Reading the interface of a nanobody designed against an Lrp/AsnC regulator

The starting design was a 115-residue nanobody set against an Lrp/AsnC family transcriptional regulator from a Candidatus Bathyarchaeota archaeon. All structures and changes in binding described here were computed, not measured. Numbering runs sequentially along each chain and follows no antibody scheme.

Target: MNLKSGSEDEVCEALTEYPEVKEVAVIYGEYDALIKVKTENMKSLDTFIIEKLRSIPNIFLTATMLIAKQYK

Starting design: QVQLVESGGGLVQAGGSLRLSCAASGFSSPPYLMAWYRQAPGKEREWVAAITRSGNDEKYADSVKGRFTISRDNAKNTVYLQMNSLKPEDTAVYYCYVLQHGDYWGQGTQVTVSA

Modelled complex:
Amino acid sequence: MNLKSGSEDEVCEALTEYPEVKEVAVIYGEYDALIKVKTENMKSLDTFIIEKLRSIPNIFLTATMLIAKQYK
Amino acid sequence: QVQLVESGGGLVQAGGSLRLSCAASGFSSPPYLMAWYRQAPGKEREWVAAITRSGNDEKYADSVKGRFTISRDNAKNTVYLQMNSLKPEDTAVYYCYVLQHGDYWGQGTQVTVSA
């Protein structure tokens, strides 16, 4: 996710409050923050993104990556 | 115990205005996010507007930009939705939403806009 400069703490603190969100981190690199989302299925994931994530002020860009296999 | 009490819905003619209120109680601190959603008959629930704890940052769905204004009063833990230039397409049940240690939904208030 790319965030408005200076809004990182407010946005990330709000993101920790969603039941679907398991991890929230401010990161170095091309993106400003990373979240790990767990839902029951792809429909629930789309609903979370469109209905909840999209509603948060100061998030300008998101990229979604699906975990195919987790080793650790 | 957490309670969300919505008010201000009703019947209005197209071009008219309504102001929705939602009083939130049972929270120990001002919610991180307060928002309004709506659901028209036979449609999926959709997000309308959201406001952050500070009240300084608001966001609106494209369909309501310029017509609706969200605000909040942290002393009363209340969120408002001022709806102007209402259209028949705005007819729906409007739900209050609070994000604070999980998500909380109100029971909804009906808004009906007649042509």

The nanobody lay across two target helices and their neighboring loops. Its CDR1 and CDR3 covered the helix bearing A14 and E17, while CDR2 rested around the target's P57. Framework residues met the other helix, Y37 and R45 at the target's E51 and W47 at S55. Each step altered the best design so far, called the template.

The first step replaced L with P at position 99, in CDR3, and the variant was predicted to lose affinity. L99 had packed against the target's A14, E17 and Y18. The variant could not be placed reliably, but proline is shorter and restricts the backbone, so it may have fitted poorly in this setting.

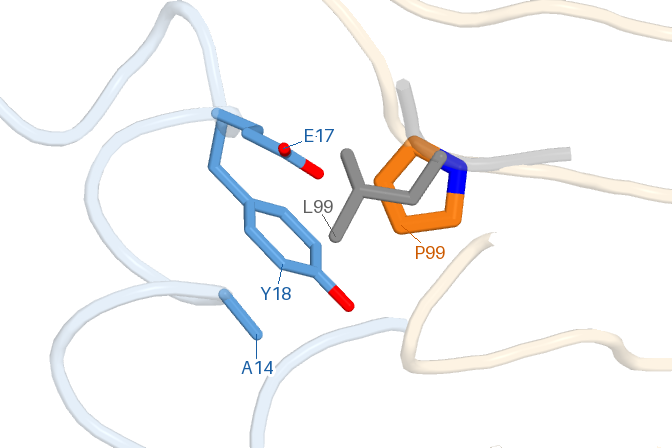
L to P at position 99 beside A14, E17 and Y18, with the old side chain gray, the new one orange and target residues blue. Dashes in these pictures mark polar contacts in a single prediction; the discussion ignores those that don't recur across predictions.

Against the template, E to T at position 58 was predicted to leave binding about the same. Both side chains only grazed the target's P57, so this CDR2 position probably contributed little. The template was kept.

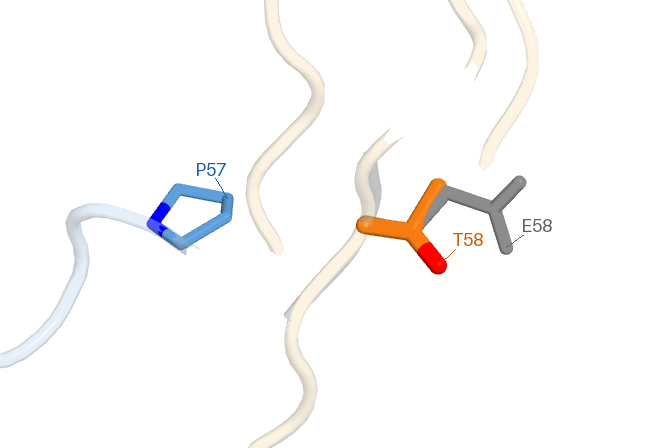
E to T at position 58, near the target's P57.

Next came T to N at position 52, in CDR2: likely a poorer binder, by prediction. T52 had packed on the target's E10 and P57. No trustworthy pose emerged, though asparagine's polar amide may have been a poor partner for the proline ring.

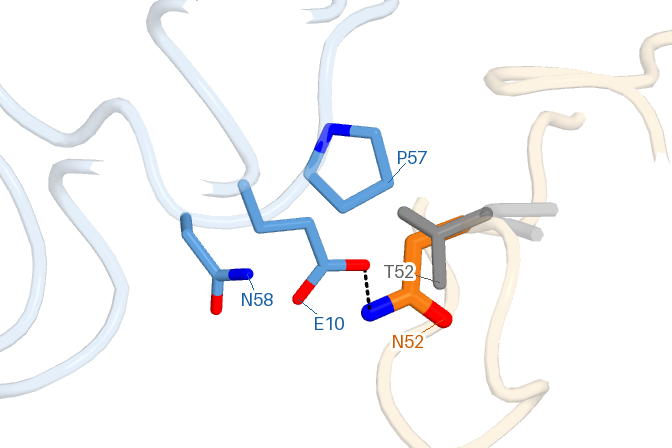
T to N at position 52, with the target's E10, P57 and N58.

The variant with L to M at position 99 was expected to lose affinity. Methionine is hydrophobic like leucine, but its pose was uncertain. Hydrophobicity alone apparently did not suffice against the target's A14, E17 and Y18.

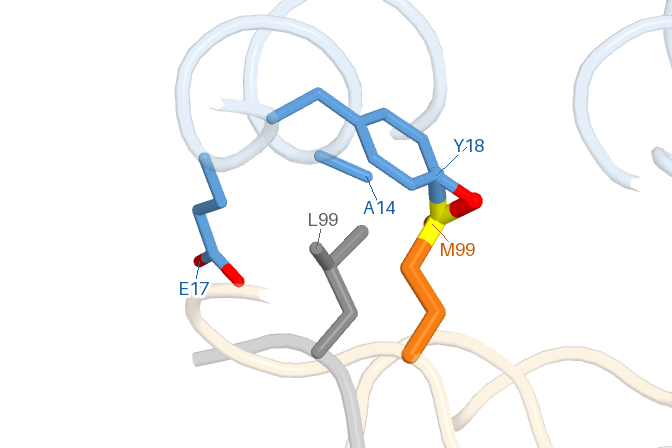
L to M at position 99, facing the target's A14, E17 and Y18.

Together, A to T at position 50, T to Y at position 52 and E to T at position 58 were predicted to make a better binder. Where A50 had packed on the target's S55, T50 hydrogen-bonded to that residue's backbone and packed on P57. Y52 kept the contacts with E10 and P57, reached V11 and hydrogen-bonded to the P57 backbone. T58 remained peripheral, and the binder's D57 stopped packing on P57. Combining hydroxyl groups with nonpolar surface plausibly suited this patch, although no single replacement could be credited. All three entered the template.

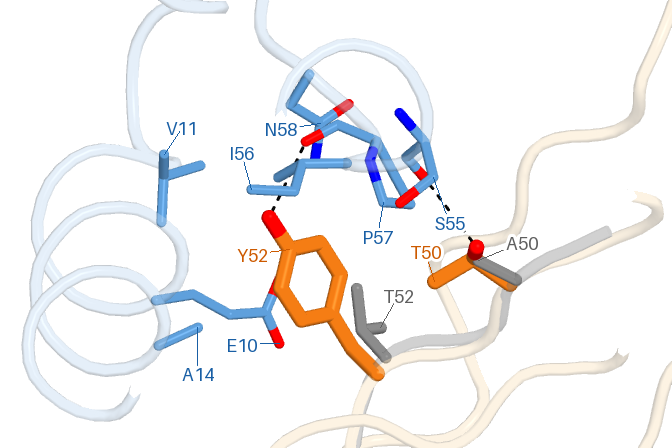
T to Y at position 52 and A to T at position 50, with target residues including E10, V11, S55 and P57.

Then came L to H at position 99: a far poorer binder in the prediction, with no dependable pose. A rigid, polar ring may have sat badly where leucine had met the target's A14, E17 and Y18.

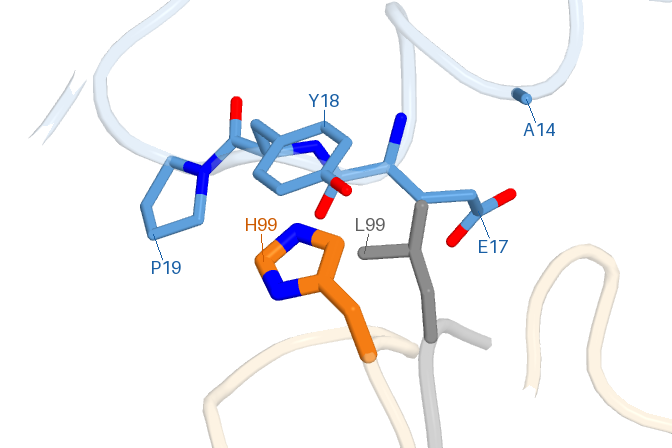
L to H at position 99, by the target's A14, E17, Y18 and P19.

A variant combining Y to L at position 32, S to D at position 54 and G to A at position 102 was predicted to lose much affinity. In the template, Y32 of CDR1 packed on the target's A14 and E17, S54 hydrogen-bonded to E10, and G102 made a backbone hydrogen bond with E17. Aspartate near E10 could have been repelled, but the variant had no settled pose and the three effects were inseparable.

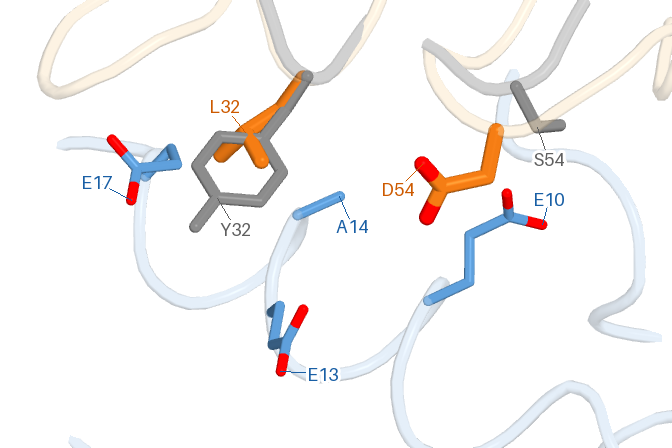
Y to L at position 32 and S to D at position 54, laid onto the earlier pose by the target's E10, E13, A14 and E17.

Against the template, Y to G at position 52, K to H at position 59 and Y to H at position 97 were predicted to leave a much poorer binder, again without a reliable placement. Glycine removed the ring that had covered the target's V11 and P57. Histidine might not have reached the R54 backbone as K59 had, while Y97 had only brushed the target's Y18 and K52. Any of these could have contributed.

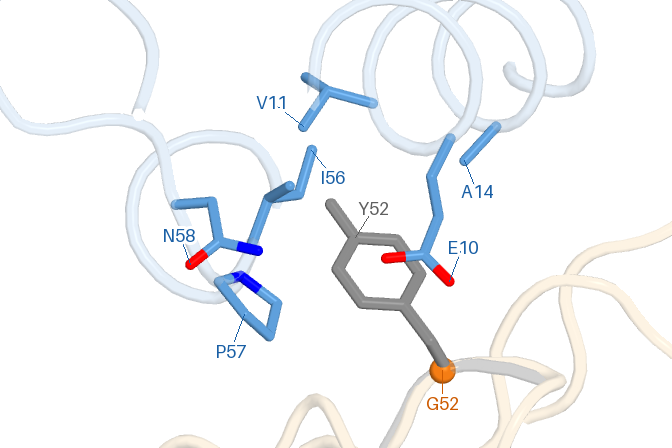
Y to G at position 52, laid onto the earlier pose near the target's E10, V11 and P57.

The next step brought Y to D at position 32, T to N at position 50 and L to G at position 99: much weaker predicted binding. No pose was convincing. The set put a negative charge near the target's E17, changed the partner of S55 and P57, and removed the side chain against Y18, each a possible cost.

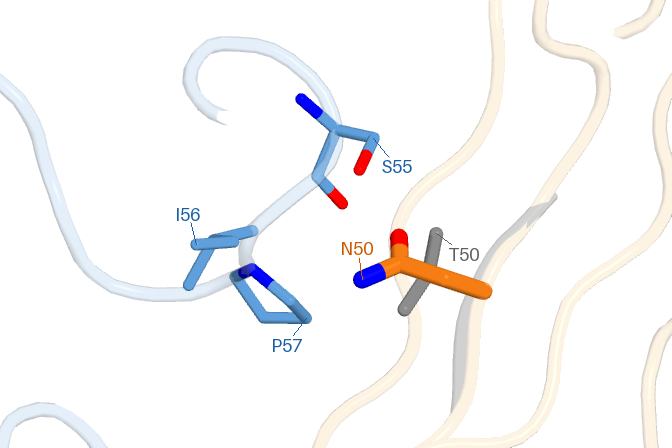
T to N at position 50, laid onto the earlier pose beside the target's S55, I56 and P57.

The variant carrying D to A at position 57, L to F at position 99 and H to Y at position 101 was expected to lose affinity sharply. D57 had sat awkwardly near the target's E10 but hydrogen-bonded to N58, and H101 had hydrogen-bonded to E17. The larger rings may have crowded CDR3 against the helix, though the uncertain pose left this open.

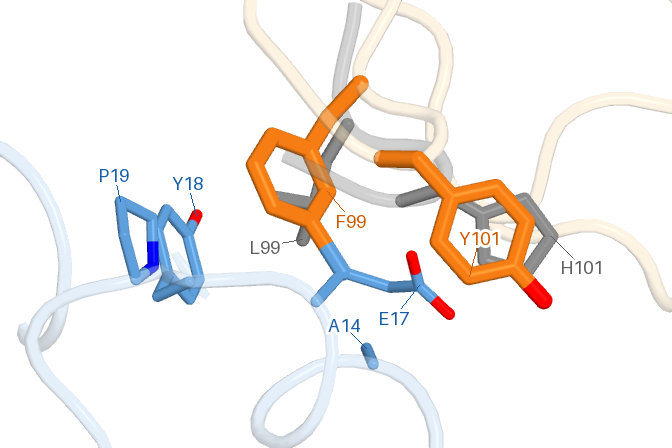
L to F at position 99 and H to Y at position 101, with the target's A14, E17, Y18 and P19.

Against the template, Y to K at position 32 was predicted to give a better binder. Tyrosine had packed on the target's A14 and E17; lysine still packed on E17 and also formed a salt bridge with it. Positive charge on this acidic helix apparently outweighed the loss of A14 packing by both this position and L99. K32 was carried forward.

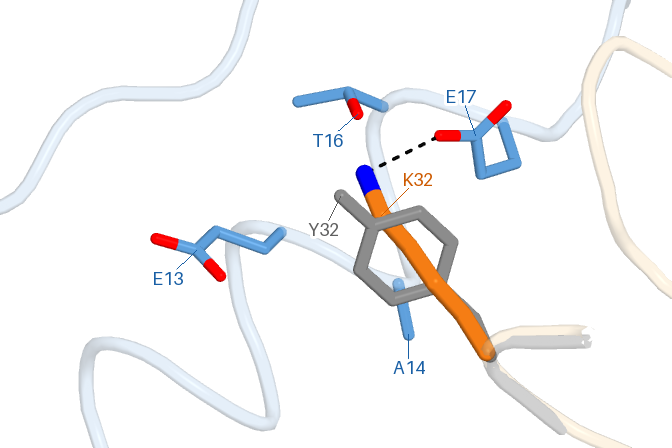
Y to K at position 32, with the target's E13, A14, T16 and E17.

Then came Y to K at position 52: a far poorer binder by computation, with no credible pose. Although the target's E10 was close, lysine's charge apparently could not substitute for tyrosine's packing on V11 and P57 and its hydrogen bond to the P57 backbone.

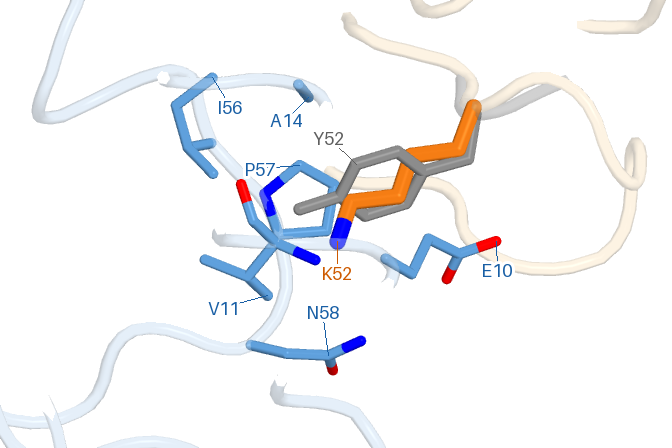
Y to K at position 52, laid onto the earlier pose by the target's E10, V11 and P57.

The variant with L to P at position 99, now made on the updated template, was predicted to gain affinity and was adopted. Proline kept leucine's contacts with the target's E17 and Y18. The binder's K32 and L33 gained packing on A14, and Y97 on Y18, while G102 lost its backbone bond to E17. The compact ring may have let its neighbors settle closer. Since the same replacement had been unfavorable in the first step, its value evidently depended on the rest of the binder.

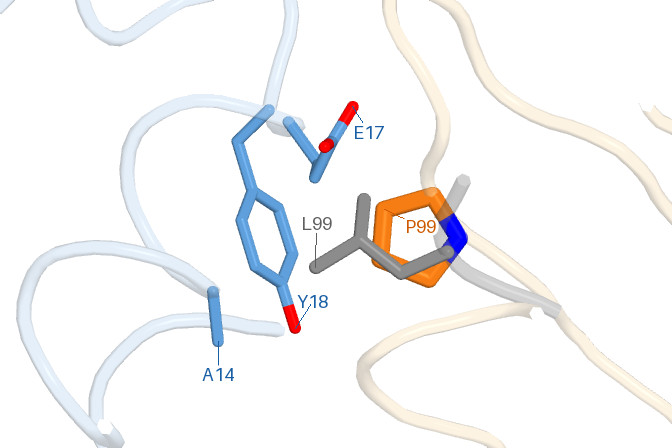
L to P at position 99, against the target's A14, E17 and Y18.

Restoring K to Y at position 32, T to A at position 50 and Y to T at position 52 was predicted to leave a far poorer binder than the template, with no secure pose. These reversions removed the side chains that formed a salt bridge with the target's E17 and hydrogen bonds to the S55 and P57 backbones. The result resembled the first step's variant, suggesting that P99 needed some or all of them.

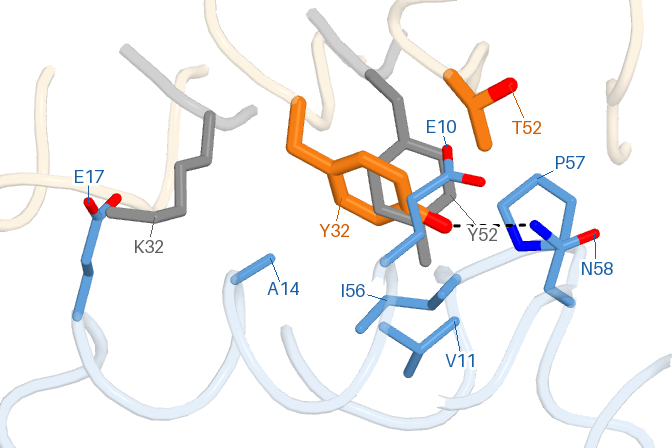
K to Y at position 32 and Y to T at position 52, with target residues including E10, V11, E17 and P57.

Next were D to Y at position 57, K to R at position 59 and Q to G at position 100: a large predicted loss of affinity. Y57 packed on the target's K4, S7 and N58, giving up both the like-charge pairing with E10 and the hydrogen bond to N58. R59 kept lysine's contacts, and G100 formed a backbone bond with E17, which glutamine had scarcely touched. However, K32 lost its salt bridge and H101 its backbone bonds to E17. That disturbance may explain the decline, but could not be assigned to one replacement.

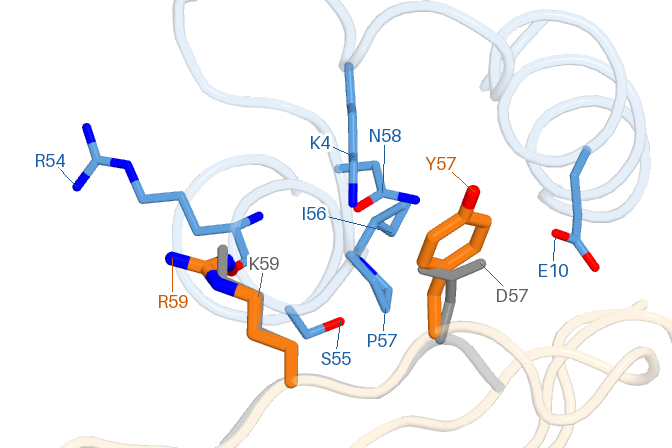
D to Y at position 57 and K to R at position 59, with target residues including K4, E10, R54, P57 and N58.

The variant with H to G at position 101 was expected to roughly keep the template's affinity. Histidine's side-chain contacts with the target's E17 vanished, as did K32's packing on it, but the backbone hydrogen bonds persisted. The main chain therefore seemed to matter most here. H101 stayed in the template.

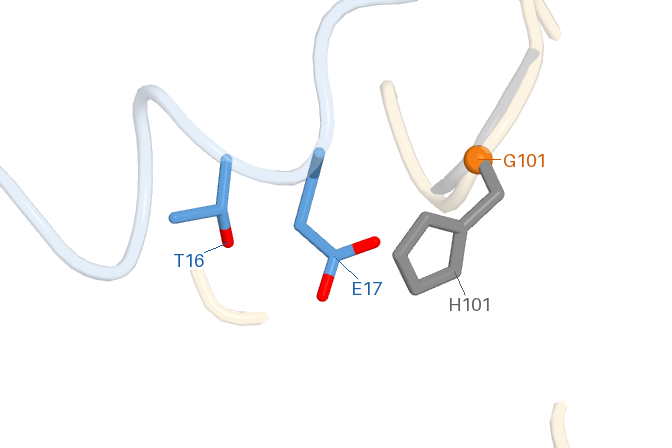
H to G at position 101, beside the target's T16 and E17.

Against the template, S to T at position 28 was predicted to leave binding essentially unchanged. Neither side chain at this CDR1 position made lasting contact with the target, and the replacement was not adopted.

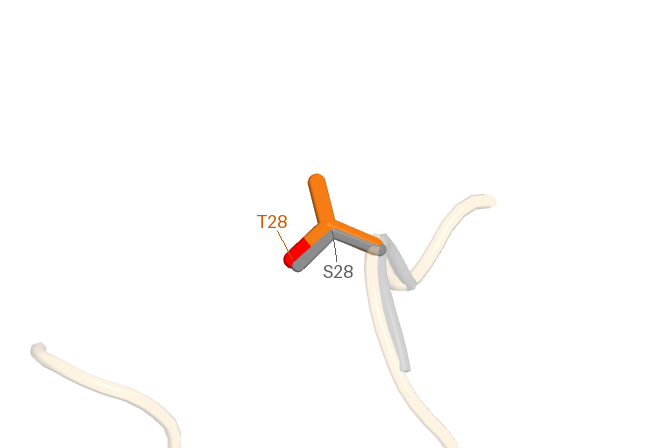
S to T at position 28, with no target residue close enough to draw.

The best design overall carried K32, T50, Y52, T58 and P99. It was predicted to bind far better than the start, with moderate confidence in the modelled interface.

Final design: QVQLVESGGGLVQAGGSLRLSCAASGFSSPPKLMAWYRQAPGKEREWVATIYRSGNDTKYADSVKGRFTISRDNAKNTVYLQMNSLKPEDTAVYYCYVPQHGDYWGQGTQVTVSA

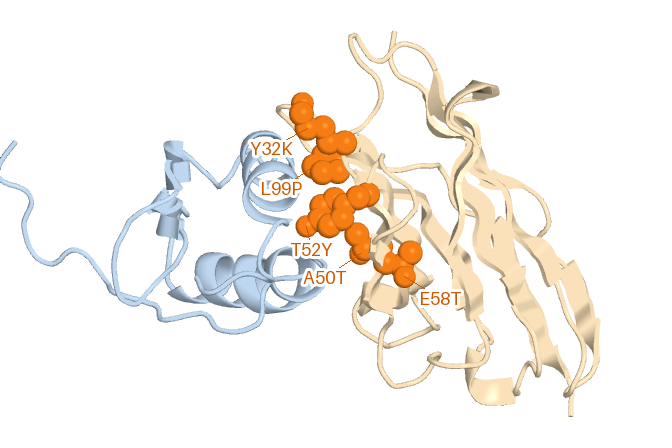
The final complex, with the target pale blue, the binder pale orange and side chains that differ from the start as orange spheres.

For this target, the predictions favored a binder anchored at E17 and around P57. At the target's E17, they favored lysine at binder position 32 and backbone hydrogen bonds from position 101, whose side chain was dispensable. Against Y18, they favored a compact nonpolar residue at position 99, with proline preferred only once K32, T50 and Y52 were present. Around the target's V11, S55 and P57, they favored tyrosine at 52 alongside threonine at 50, combining packing with hydrogen bonds to the target's backbone. The framework contacts of Y37, R45 and W47 persisted but were never varied, and positions 28 and 58 seemed tolerant. The predictions argued against asparagine or lysine at 52, methionine or histidine at 99 and, less certainly, acidic residues facing the target's glutamates or changes that loosened the hold on E17.